# A three-helix minibinder on a Bacilli membrane protein: reading an interface edit by edit

The target is a membrane protein from Bacilli, and the sequence shown may be one domain of it: MCSSEYIETHRHLFDNGATRFQKFKPNVDYQDGLVGDDLGNSFWLSTKDADIIQEIGKGNNRLYETLLGFDEGYLEDGPLYRLDVSPEVVSQKGVSIPSSNEKGANSWWRPGGRTYPGNMPEGVMKDISTKKGEHIWSIVN

The binder is a minibinder of 78 residues, and it starts as: SEESEEAIDRRADQIMEFLKNQVGRMQDDGRSPEEIVEFLRQFLDGFERDNDPSHPKYREVKDLLEELISDQEALARQ

Co-folded model of the target and the binder:
């Protein structure tokens, strides 16, 4: 298993920032809110990959679903939101490969943080605040 | 809004470059030919949903997808 070299190469994908696509508007008014799950974990693409995906999928939610690993139809209702964090936030917070706890994913899930079937590299960031302006958000569609 | 011919050309080129890169990434990550075909067929289906198939540059994208699928199907038979 390529371990430390793979981990380091994966981490460097985010040197120019990280981007997350999500269906929920960031709740900037919620006190002590964190992006992602109840433990403050959230999944991000490199901003370079996100820019490519956004251009390729323009006007076509099915391509977004394929590349980002959403079920067919997930994006039919409402806008898709995009959150960006700067390279400095990535450096300060760190980015990691999804842990073995994420192994509850399907049998096609690959260790090393790849979407399926699109194989886009993802990293986990922790404690990105919805309130404190650590991110900038926009609407994709 | 309608895309200009220049925008269509640029986007088609970006899609083709992306597809070649992603197939390479998948191969490097050890994805099977069957898994790669699944991605390519799903992408092709989505691509055809909202694109004008008669446009020459979008036809190039479809042709590339079909070529990549054929290559992977041949590998799967080995």
């Amino acid at each position: 298993m390529c371990s430390s070299e793979y981990i380091e190469t994966h981490r460097h994908l985010f040197d120019n920032g990280a981007t997350r696509f999500q269906k929920f508007k960031p709740n900037v008014d919620y006190q002590d809110g964190l992006v992602g799950d109840d433990l403050g974990n959230s999944f991000w693409l490199s901003t370079k990959d996100a820019d490519i995906i956004q251009e390729i999928g323009k006007g076509n939610n099915r391509l977004y679903e394929t590349l980002l690993g959403f079920d067919e139809g997930y994006l039919e209702d409402g806008p898709l939101y995009r959150l960006d964090v700067s390279p400095e936030v990535v450096s300060q917070k760190g980015v990691s490969i999804p842990s073995s706890n994420e192994k509850g994913a399907n049998s096609w899930w690959r260790p090393g943080g790849r979407t399926y079937p699109g194989n886009m590299p993802e990293g986990v960031m922790k404690d990105i605040s919805t309130k404190k302006g650590e991110h900038i958000w926009s609407i994709v569609n | 809004s309608e895309e200009s011919e220049e925008a269509i050309d640029r986007r088609a080129d970006q899609i083709m470059e992306f597809l070649k890169n992603q197939v390479g990434r998948m191969q490097d990550d050890g994805r099977s030919p069957e898994e790669i075909v699944e991605f390519l067929r799903q992408f092709l289906d989505g691509f055809e949903r909202d694109n004008d198939p008669s446009h020459p540059k979008y036809r190039e994208v479809k042709d590339l997808l079909e070529e990549l699928i054929s290559d992977q199907e041949a590998l799967a038979r080995q």

Nothing here is measured. The structures are computed, and each change in binding reflects how a structure prediction model scores that variant's interface.

Where does the binder sit? It covers a greasy patch on the target's helices, formed by Ile52, Ile56, Leu63, Thr66 and Leu67. Around that patch lie charged residues (Asp49, Glu55, Arg62) and loops carrying Lys58, Asn60, Arg110, Arg114 and the stretch from Tyr116 to Pro121. The binder's first two helices do the touching. From helix 1, Phe18 reaches into the patch, while Arg25 pairs with the target's Asp49 and Asp29 with its Arg114. From helix 2, Phe39 and Phe43 add aromatic surface, and Glu35 pairs with the target's Arg110. Each round below edits the parent, meaning the best design so far.

## Round 1: Ile15 to Phe

What happens when Ile15, in the middle of helix 1, becomes the larger Phe? The model predicts a large loss, and the parent stays as it is. Ile15 rests against the target's Ile56, and so does Phe15, so the direct contact survives. What disappears lies elsewhere: Arg11's hydrogen bond to the backbone of Ile56 and Glu38's to Tyr116. Perhaps the bulkier ring has too little room here.

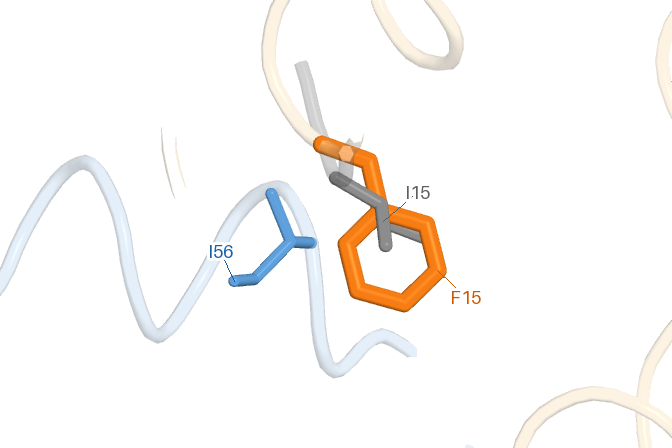
Ile15 to Phe, with the old side chain in gray, the new one in orange and the target's Ile56 in blue. In every panel, a dashed line is a polar contact in that particular model; the description keeps to bonds found in a majority of the models.

## Round 2: Phe18 to Ala

How much does the interface depend on the ring of Phe18, in helix 1? Cutting it back to Ala is predicted to be strongly deleterious, so the edit is dropped. In the parent, Phe18 touches Ile52, Ile56, Leu67 and Met120 of the target. Ala18 has no reliably modelled position against any of them. The likely reason is size: a single methyl group cannot cover that much greasy surface.

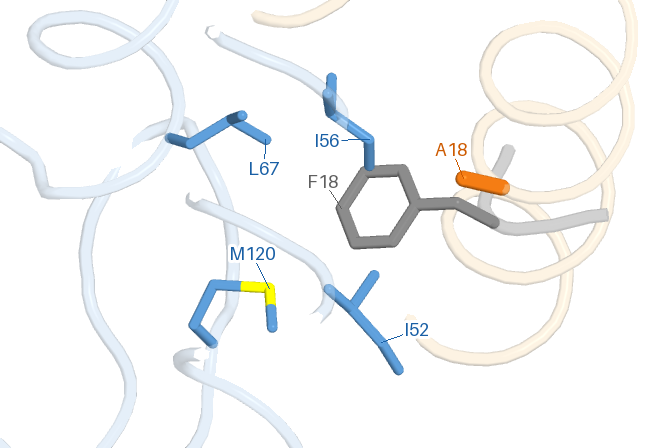
Phe18 to Ala, with the target's Ile52, Ile56, Leu67 and Met120.

## Round 3: Arg25 to Lys and Phe39 to Ile

Can two conservative swaps, Arg25 to Lys in helix 1 and Phe39 to Ile in helix 2, be made together? They keep the charge and the greasiness, yet the pair is predicted to diminish binding severely, and the parent stands. Arg25 had paired with the target's Asp49 and touched Pro121; Phe39 had covered Thr66, Leu67, Pro117 and Gly118. Neither replacement is placed with confidence. Losing the aromatic ring may matter, but this round cannot divide the blame.

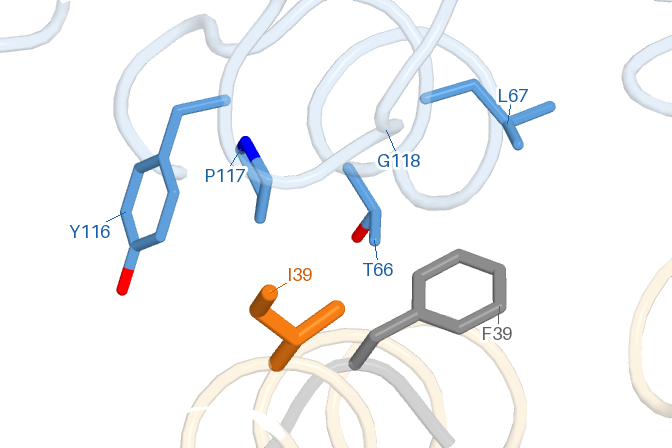
Phe39 to Ile, with the target's Thr66, Leu67, Tyr116, Pro117 and Gly118.

## Round 4: Asp50 to Gly

What does Asp50, near the end of helix 2, contribute? Replacing it with Gly is predicted to be beneficial, and the new design becomes the parent. Asp50 only grazes the target's Gly59 and Asn60, and Gly50 only grazes Asn60. Two contacts even vanish elsewhere, Phe18 with Ile52 and Arg49 with Arg62. The contacts do not explain this gain.

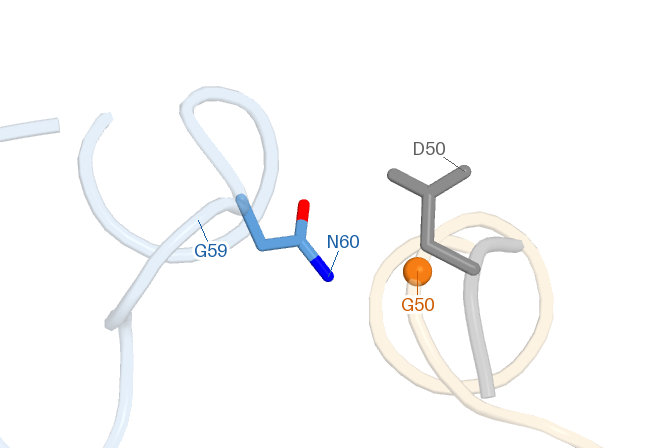
Asp50 to Gly, with the target's Gly59 and Asn60.

## Round 5: Arg31 to Asn

Does the loop between helices 1 and 2 need the long, charged Arg31, or will Asn do? The edit is predicted to be neutral, so the parent is kept. Arg31 lies against the target's Tyr116 and hydrogen-bonds to Asn119. Asn31 gives up the tyrosine but keeps the bond to Asn119 and adds one to Arg110. One polar contact probably stands in for the other.

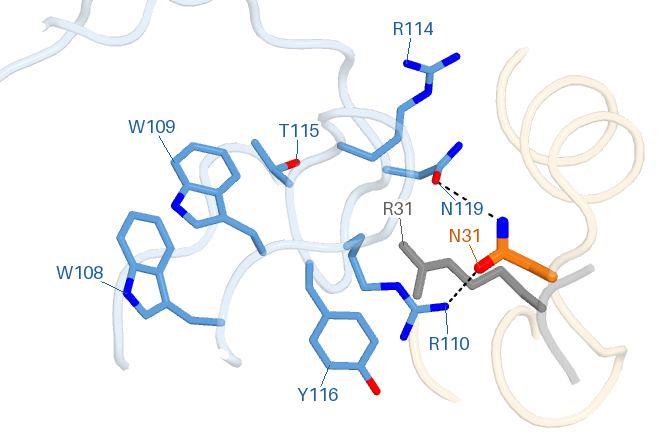
Arg31 to Asn, with the target's Trp108, Trp109, Arg110, Arg114, Thr115, Tyr116 and Asn119.

## Round 6: Arg25 to Gln

Back to helix 1: what if Arg25 loses its charge and becomes Gln, with nothing else altered? This edit is predicted to be harmless, and the parent does not change. In this parent's model, Arg25 makes only slight contact with the target's Asp49, Asn119 and Pro121, and Gln25 makes equally slight contact with Arg114 and Asn119. With so little contact at stake, a small effect is unsurprising.

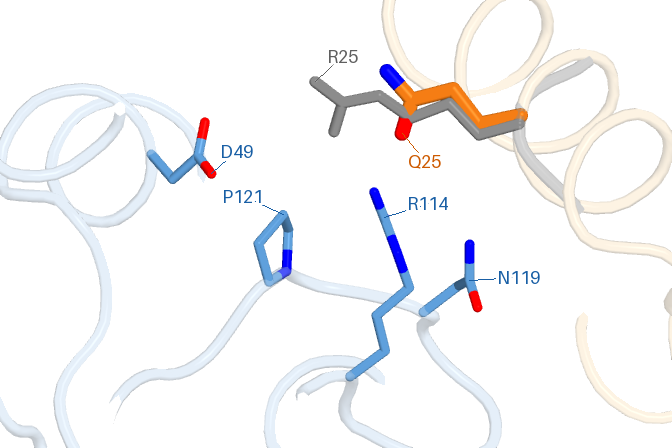
Arg25 to Gln, with the target's Asp49, Arg114, Asn119 and Pro121.

## Round 7: Gly46 to Ala and Arg49 to Tyr

Helix 2 now takes two edits, Gly46 to Ala and Arg49 to Tyr. Do they help? Together they bring a predicted gain, and the double variant becomes the parent. Ala46 keeps the backbone hydrogen bond to the target's Asn60 and also touches Arg62 and Leu63. Arg49 had sat near Arg62, like charge beside like charge, while pairing with Glu72; Tyr49 gives up that pair and lies against Arg62. Relief from the repulsion is a plausible reason, though the two edits cannot be credited separately.

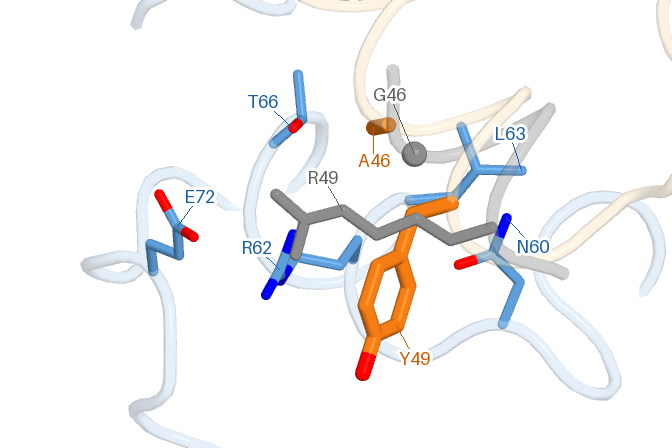
Gly46 to Ala and Arg49 to Tyr, with the target's Asn60, Arg62, Leu63, Thr66 and Glu72.

## Round 8: Arg31 to Lys

If Asn is tolerated in the loop at position 31, what about Lys, which keeps the positive charge? It too is predicted to be neutral, and the parent carries on. Arg31's hydrogen bond to the target's Asn119 shrinks to a slight touch. That bond seems to be worth little in the model.

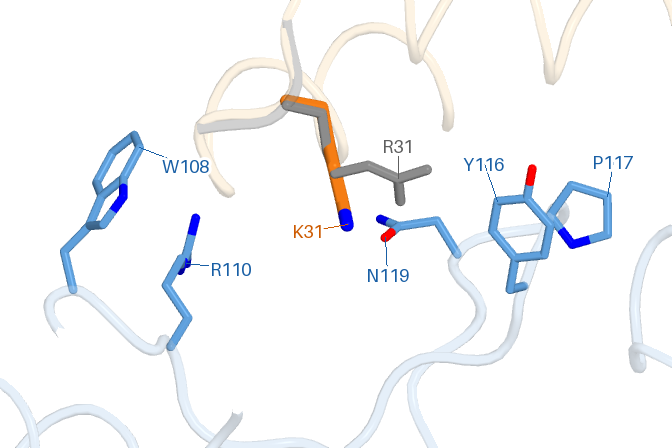
Arg31 to Lys, with the target's Trp108, Arg110, Tyr116, Pro117 and Asn119.

## Round 9: Asn51 to Gln

Asn51 sits in the loop just after helix 2. Does one extra carbon, Asn51 to Gln, make a difference? Predicted binding is essentially unchanged, so the parent remains. Asn51 hydrogen-bonds to the target's Asn60, whereas Gln51 merely brushes it. The model appears not to depend on this polar contact.

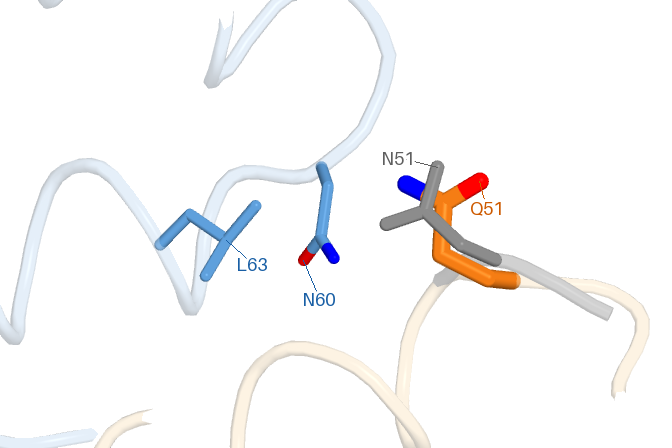
Asn51 to Gln, with the target's Asn60 and Leu63.

## Round 10: Glu3 to Arg and Glu38 to Arg

What follows from reversing two charges at once, Glu3 to Arg in the loop before helix 1 and Glu38 to Arg in helix 2? The pair is predicted to be harmful, and it is not carried forward. Glu3 lightly touches the target's Lys58, and Arg3 has no lasting contact. Arg38 keeps the hydrogen bond to Tyr116 that Glu38 made. Nearby, Arg11 loses its salt bridge with Glu55. Positive charge near Lys58 and Arg110 may be unwelcome, but the round does not say which edit does the harm.

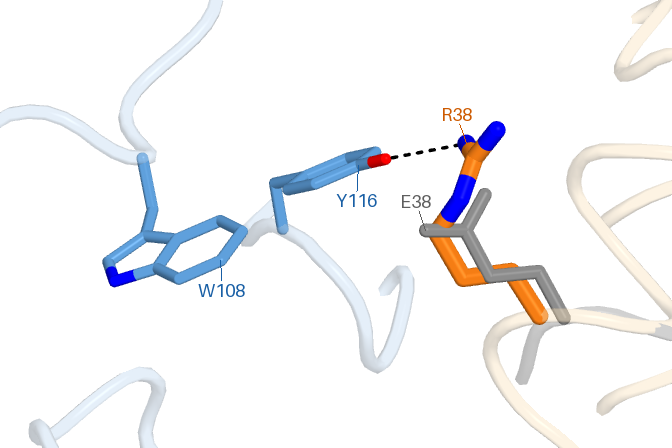
Glu38 to Arg, with the target's Trp108 and Tyr116.

## Round 11: Asn51 to Phe

Position 51 again, now with a large aromatic: what does Asn51 to Phe do? It is predicted to boost binding, and it joins the parent. Yet Phe51 has no steady contact with the target, and the hydrogen bond to Asn60 is gone. Other residues shift: Glu3 now rests on Lys58, Gln14 on Glu55 and Phe39 on Thr66, while Arg11 loses its salt bridge with Glu55. Why the ring itself helps is not visible in the contacts.

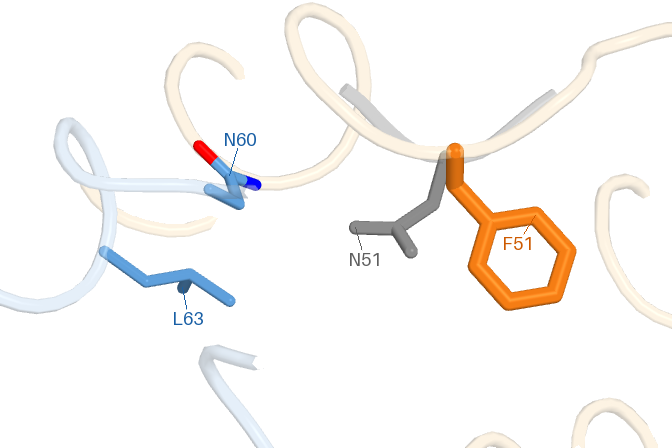
Asn51 to Phe, with the target's Asn60 and Leu63.

## Round 12: Arg25 to His and Phe43 to Ile

Can Arg25 become His in helix 1 while Phe43 becomes Ile in helix 2? The combination carries a predicted loss, and the parent holds. Arg25's salt bridge with the target's Asp49 and its contact with Pro121 give way to a slight touch on Asn119. Ile43 still covers Leu63 and Leu67 and even adds Thr66. The lost charge pair is one possible cause, but the edits came together and cannot be separated.

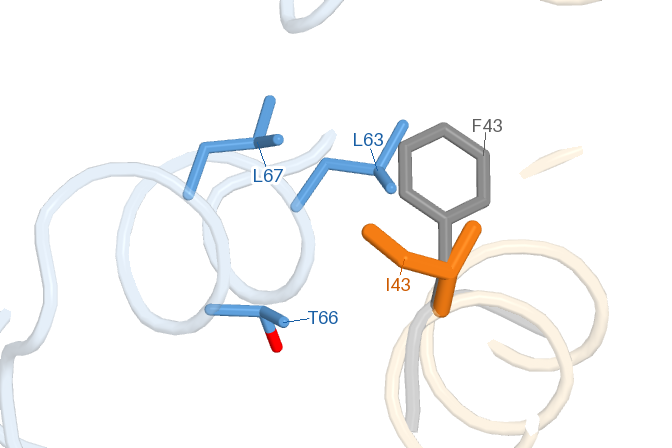
Phe43 to Ile, with the target's Leu63, Thr66 and Leu67.

## Round 13: Phe18 to Met and Gln42 to Met

Is Met, greasy and flexible, a fair substitute for Phe18 in helix 1, with Gln42 to Met made alongside it in helix 2? The model expects weaker binding, so the parent is retained. Met18 still touches the target's Ile52, Ile56 and Leu67 but gives up Met120; Met42 touches Pro117. Arg25's salt bridge with Asp49 also goes. Met may fill the patch less well than a flat ring, although Gln42 to Met could share the cost.

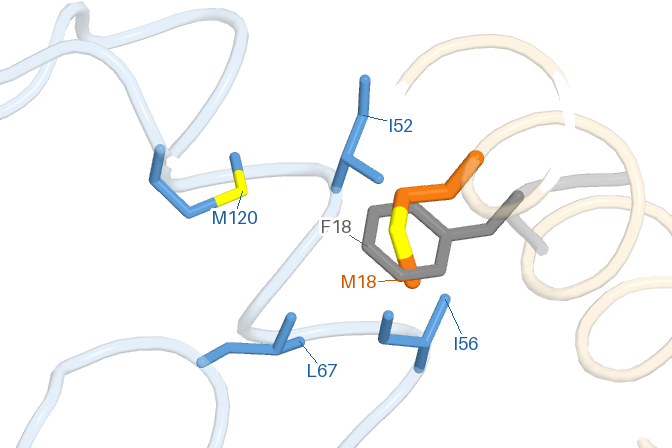
Phe18 to Met, with the target's Ile52, Ile56, Leu67 and Met120.

## Round 14: Glu3 to Lys

What does reversing the charge at position 3, in the loop before helix 1, do on its own? Glu3 to Lys is predicted to be deleterious, and the parent keeps its Glu. Glu3 rests against the target's Lys58; Lys3 makes no steady contact. Like charges repel, which would fit both this result and the loss in round 10.

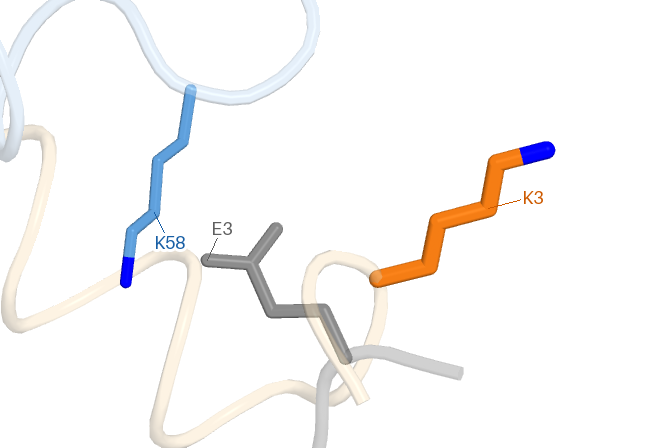
Glu3 to Lys, with the target's Lys58.

## Round 15: Gln14 to Ala and Arg31 to Asp

Suppose helix 1 takes Gln14 to Ala while the loop takes Arg31 to Asp, a full charge reversal. Does binding suffer? The two together are predicted to be neutral, and the parent is unchanged. Ala14 still touches the target's Glu55. Arg31 had sat near Arg110, like charges together, while Asp31 forms salt bridges with Arg110 and Arg114. That gain may be offset by contacts lost elsewhere, such as Asp29's hydrogen bond to Asn119.

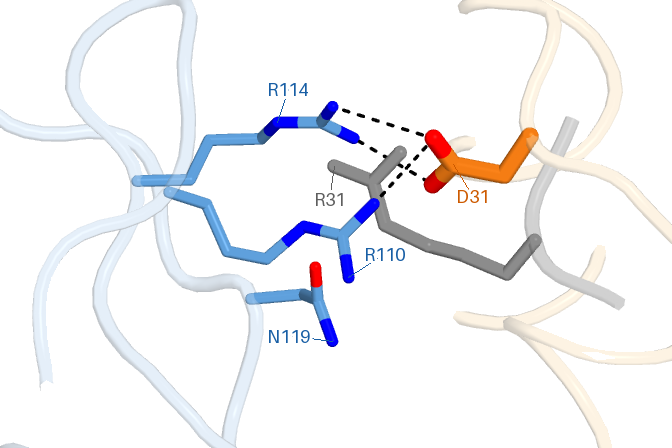
Arg31 to Asp, with the target's Arg110, Arg114 and Asn119.

## Round 16: Phe18 to Arg

Could a long, charged side chain serve at position 18 in helix 1? Phe18 to Arg is predicted to be very harmful, and it goes no further. Arg18 still reaches the target's Ile56 and Met120 but loses Ile52 and Leu67. A positive charge is probably poorly suited to such greasy surroundings.

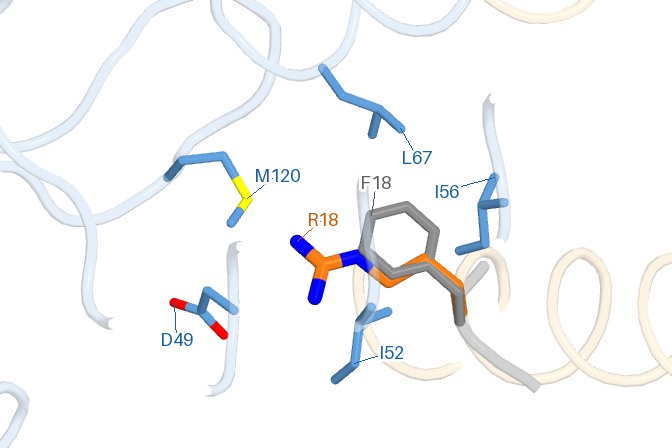
Phe18 to Arg, with the target's Asp49, Ile52, Ile56, Leu67 and Met120.

## Round 17: Phe39 to Tyr

Last question: does Phe39, in helix 2, tolerate a single added hydroxyl? Changing it to Tyr is predicted to diminish binding, and the parent stands. Tyr39 keeps the target's Pro117 and Gly118 but loses Thr66 and Leu67. The polar hydroxyl may sit badly beside the greasy patch.

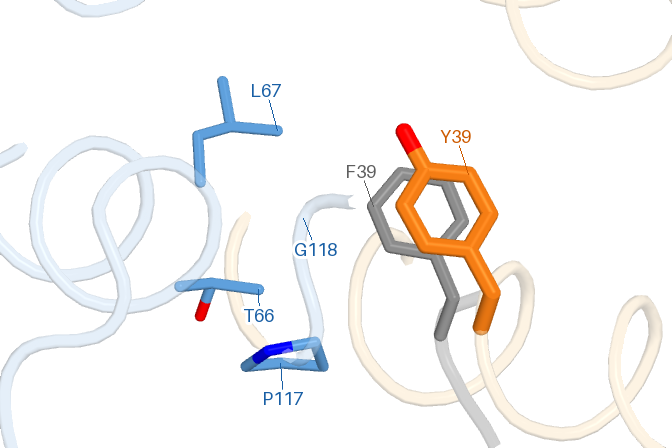
Phe39 to Tyr, with the target's Thr66, Leu67, Pro117 and Gly118.

## The best design

The best design is the parent left standing after round 11. It carries Gly46 to Ala, Arg49 to Tyr, Asp50 to Gly and Asn51 to Phe, and its predicted gain over the start is large. Its sequence is: SEESEEAIDRRADQIMEFLKNQVGRMQDDGRSPEEIVEFLRQFLDAFEYGFDPSHPKYREVKDLLEELISDQEALARQ

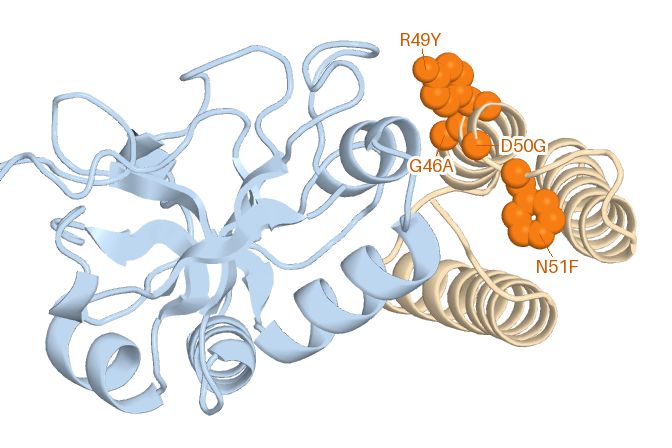
The whole final complex, with the target in pale blue, the binder in pale orange and the side chains that differ from the start as orange spheres.

## What this target wants from a binder

The predictions favor an aromatic, uncharged residue at position 18, set against the target's Ile52, Ile56, Leu67 and Met120. Ala and Arg each fail badly there, and Met loses too, though in company. Position 39 also favors Phe: Tyr alone is worse, and Ile fails in a pair. At position 15, Ile is preferred to the bulkier Phe.

The end of helix 2 is where the gains gather. Ala46 with Tyr49 suits the ground around the target's Arg62 and Leu63, Gly is favored over Asp at position 50, and Phe over Asn or Gln at position 51. The contacts do not explain the last two.

Near the target's Lys58, position 3 is best kept free of positive charge. Its contact with Lys58 may matter less, since round 15 loses it at no predicted cost. Position 31 is forgiving: Arg, Asn and Lys score alike, as does Asp when paired with Ala14. Position 25 accepts Gln alone, while the losses with Lys and His came alongside changes to Phe39 or Phe43.

What should be avoided, then? Shrinking or charging the ring at 18, adding polarity at 39, and placing positive charge beside Lys58.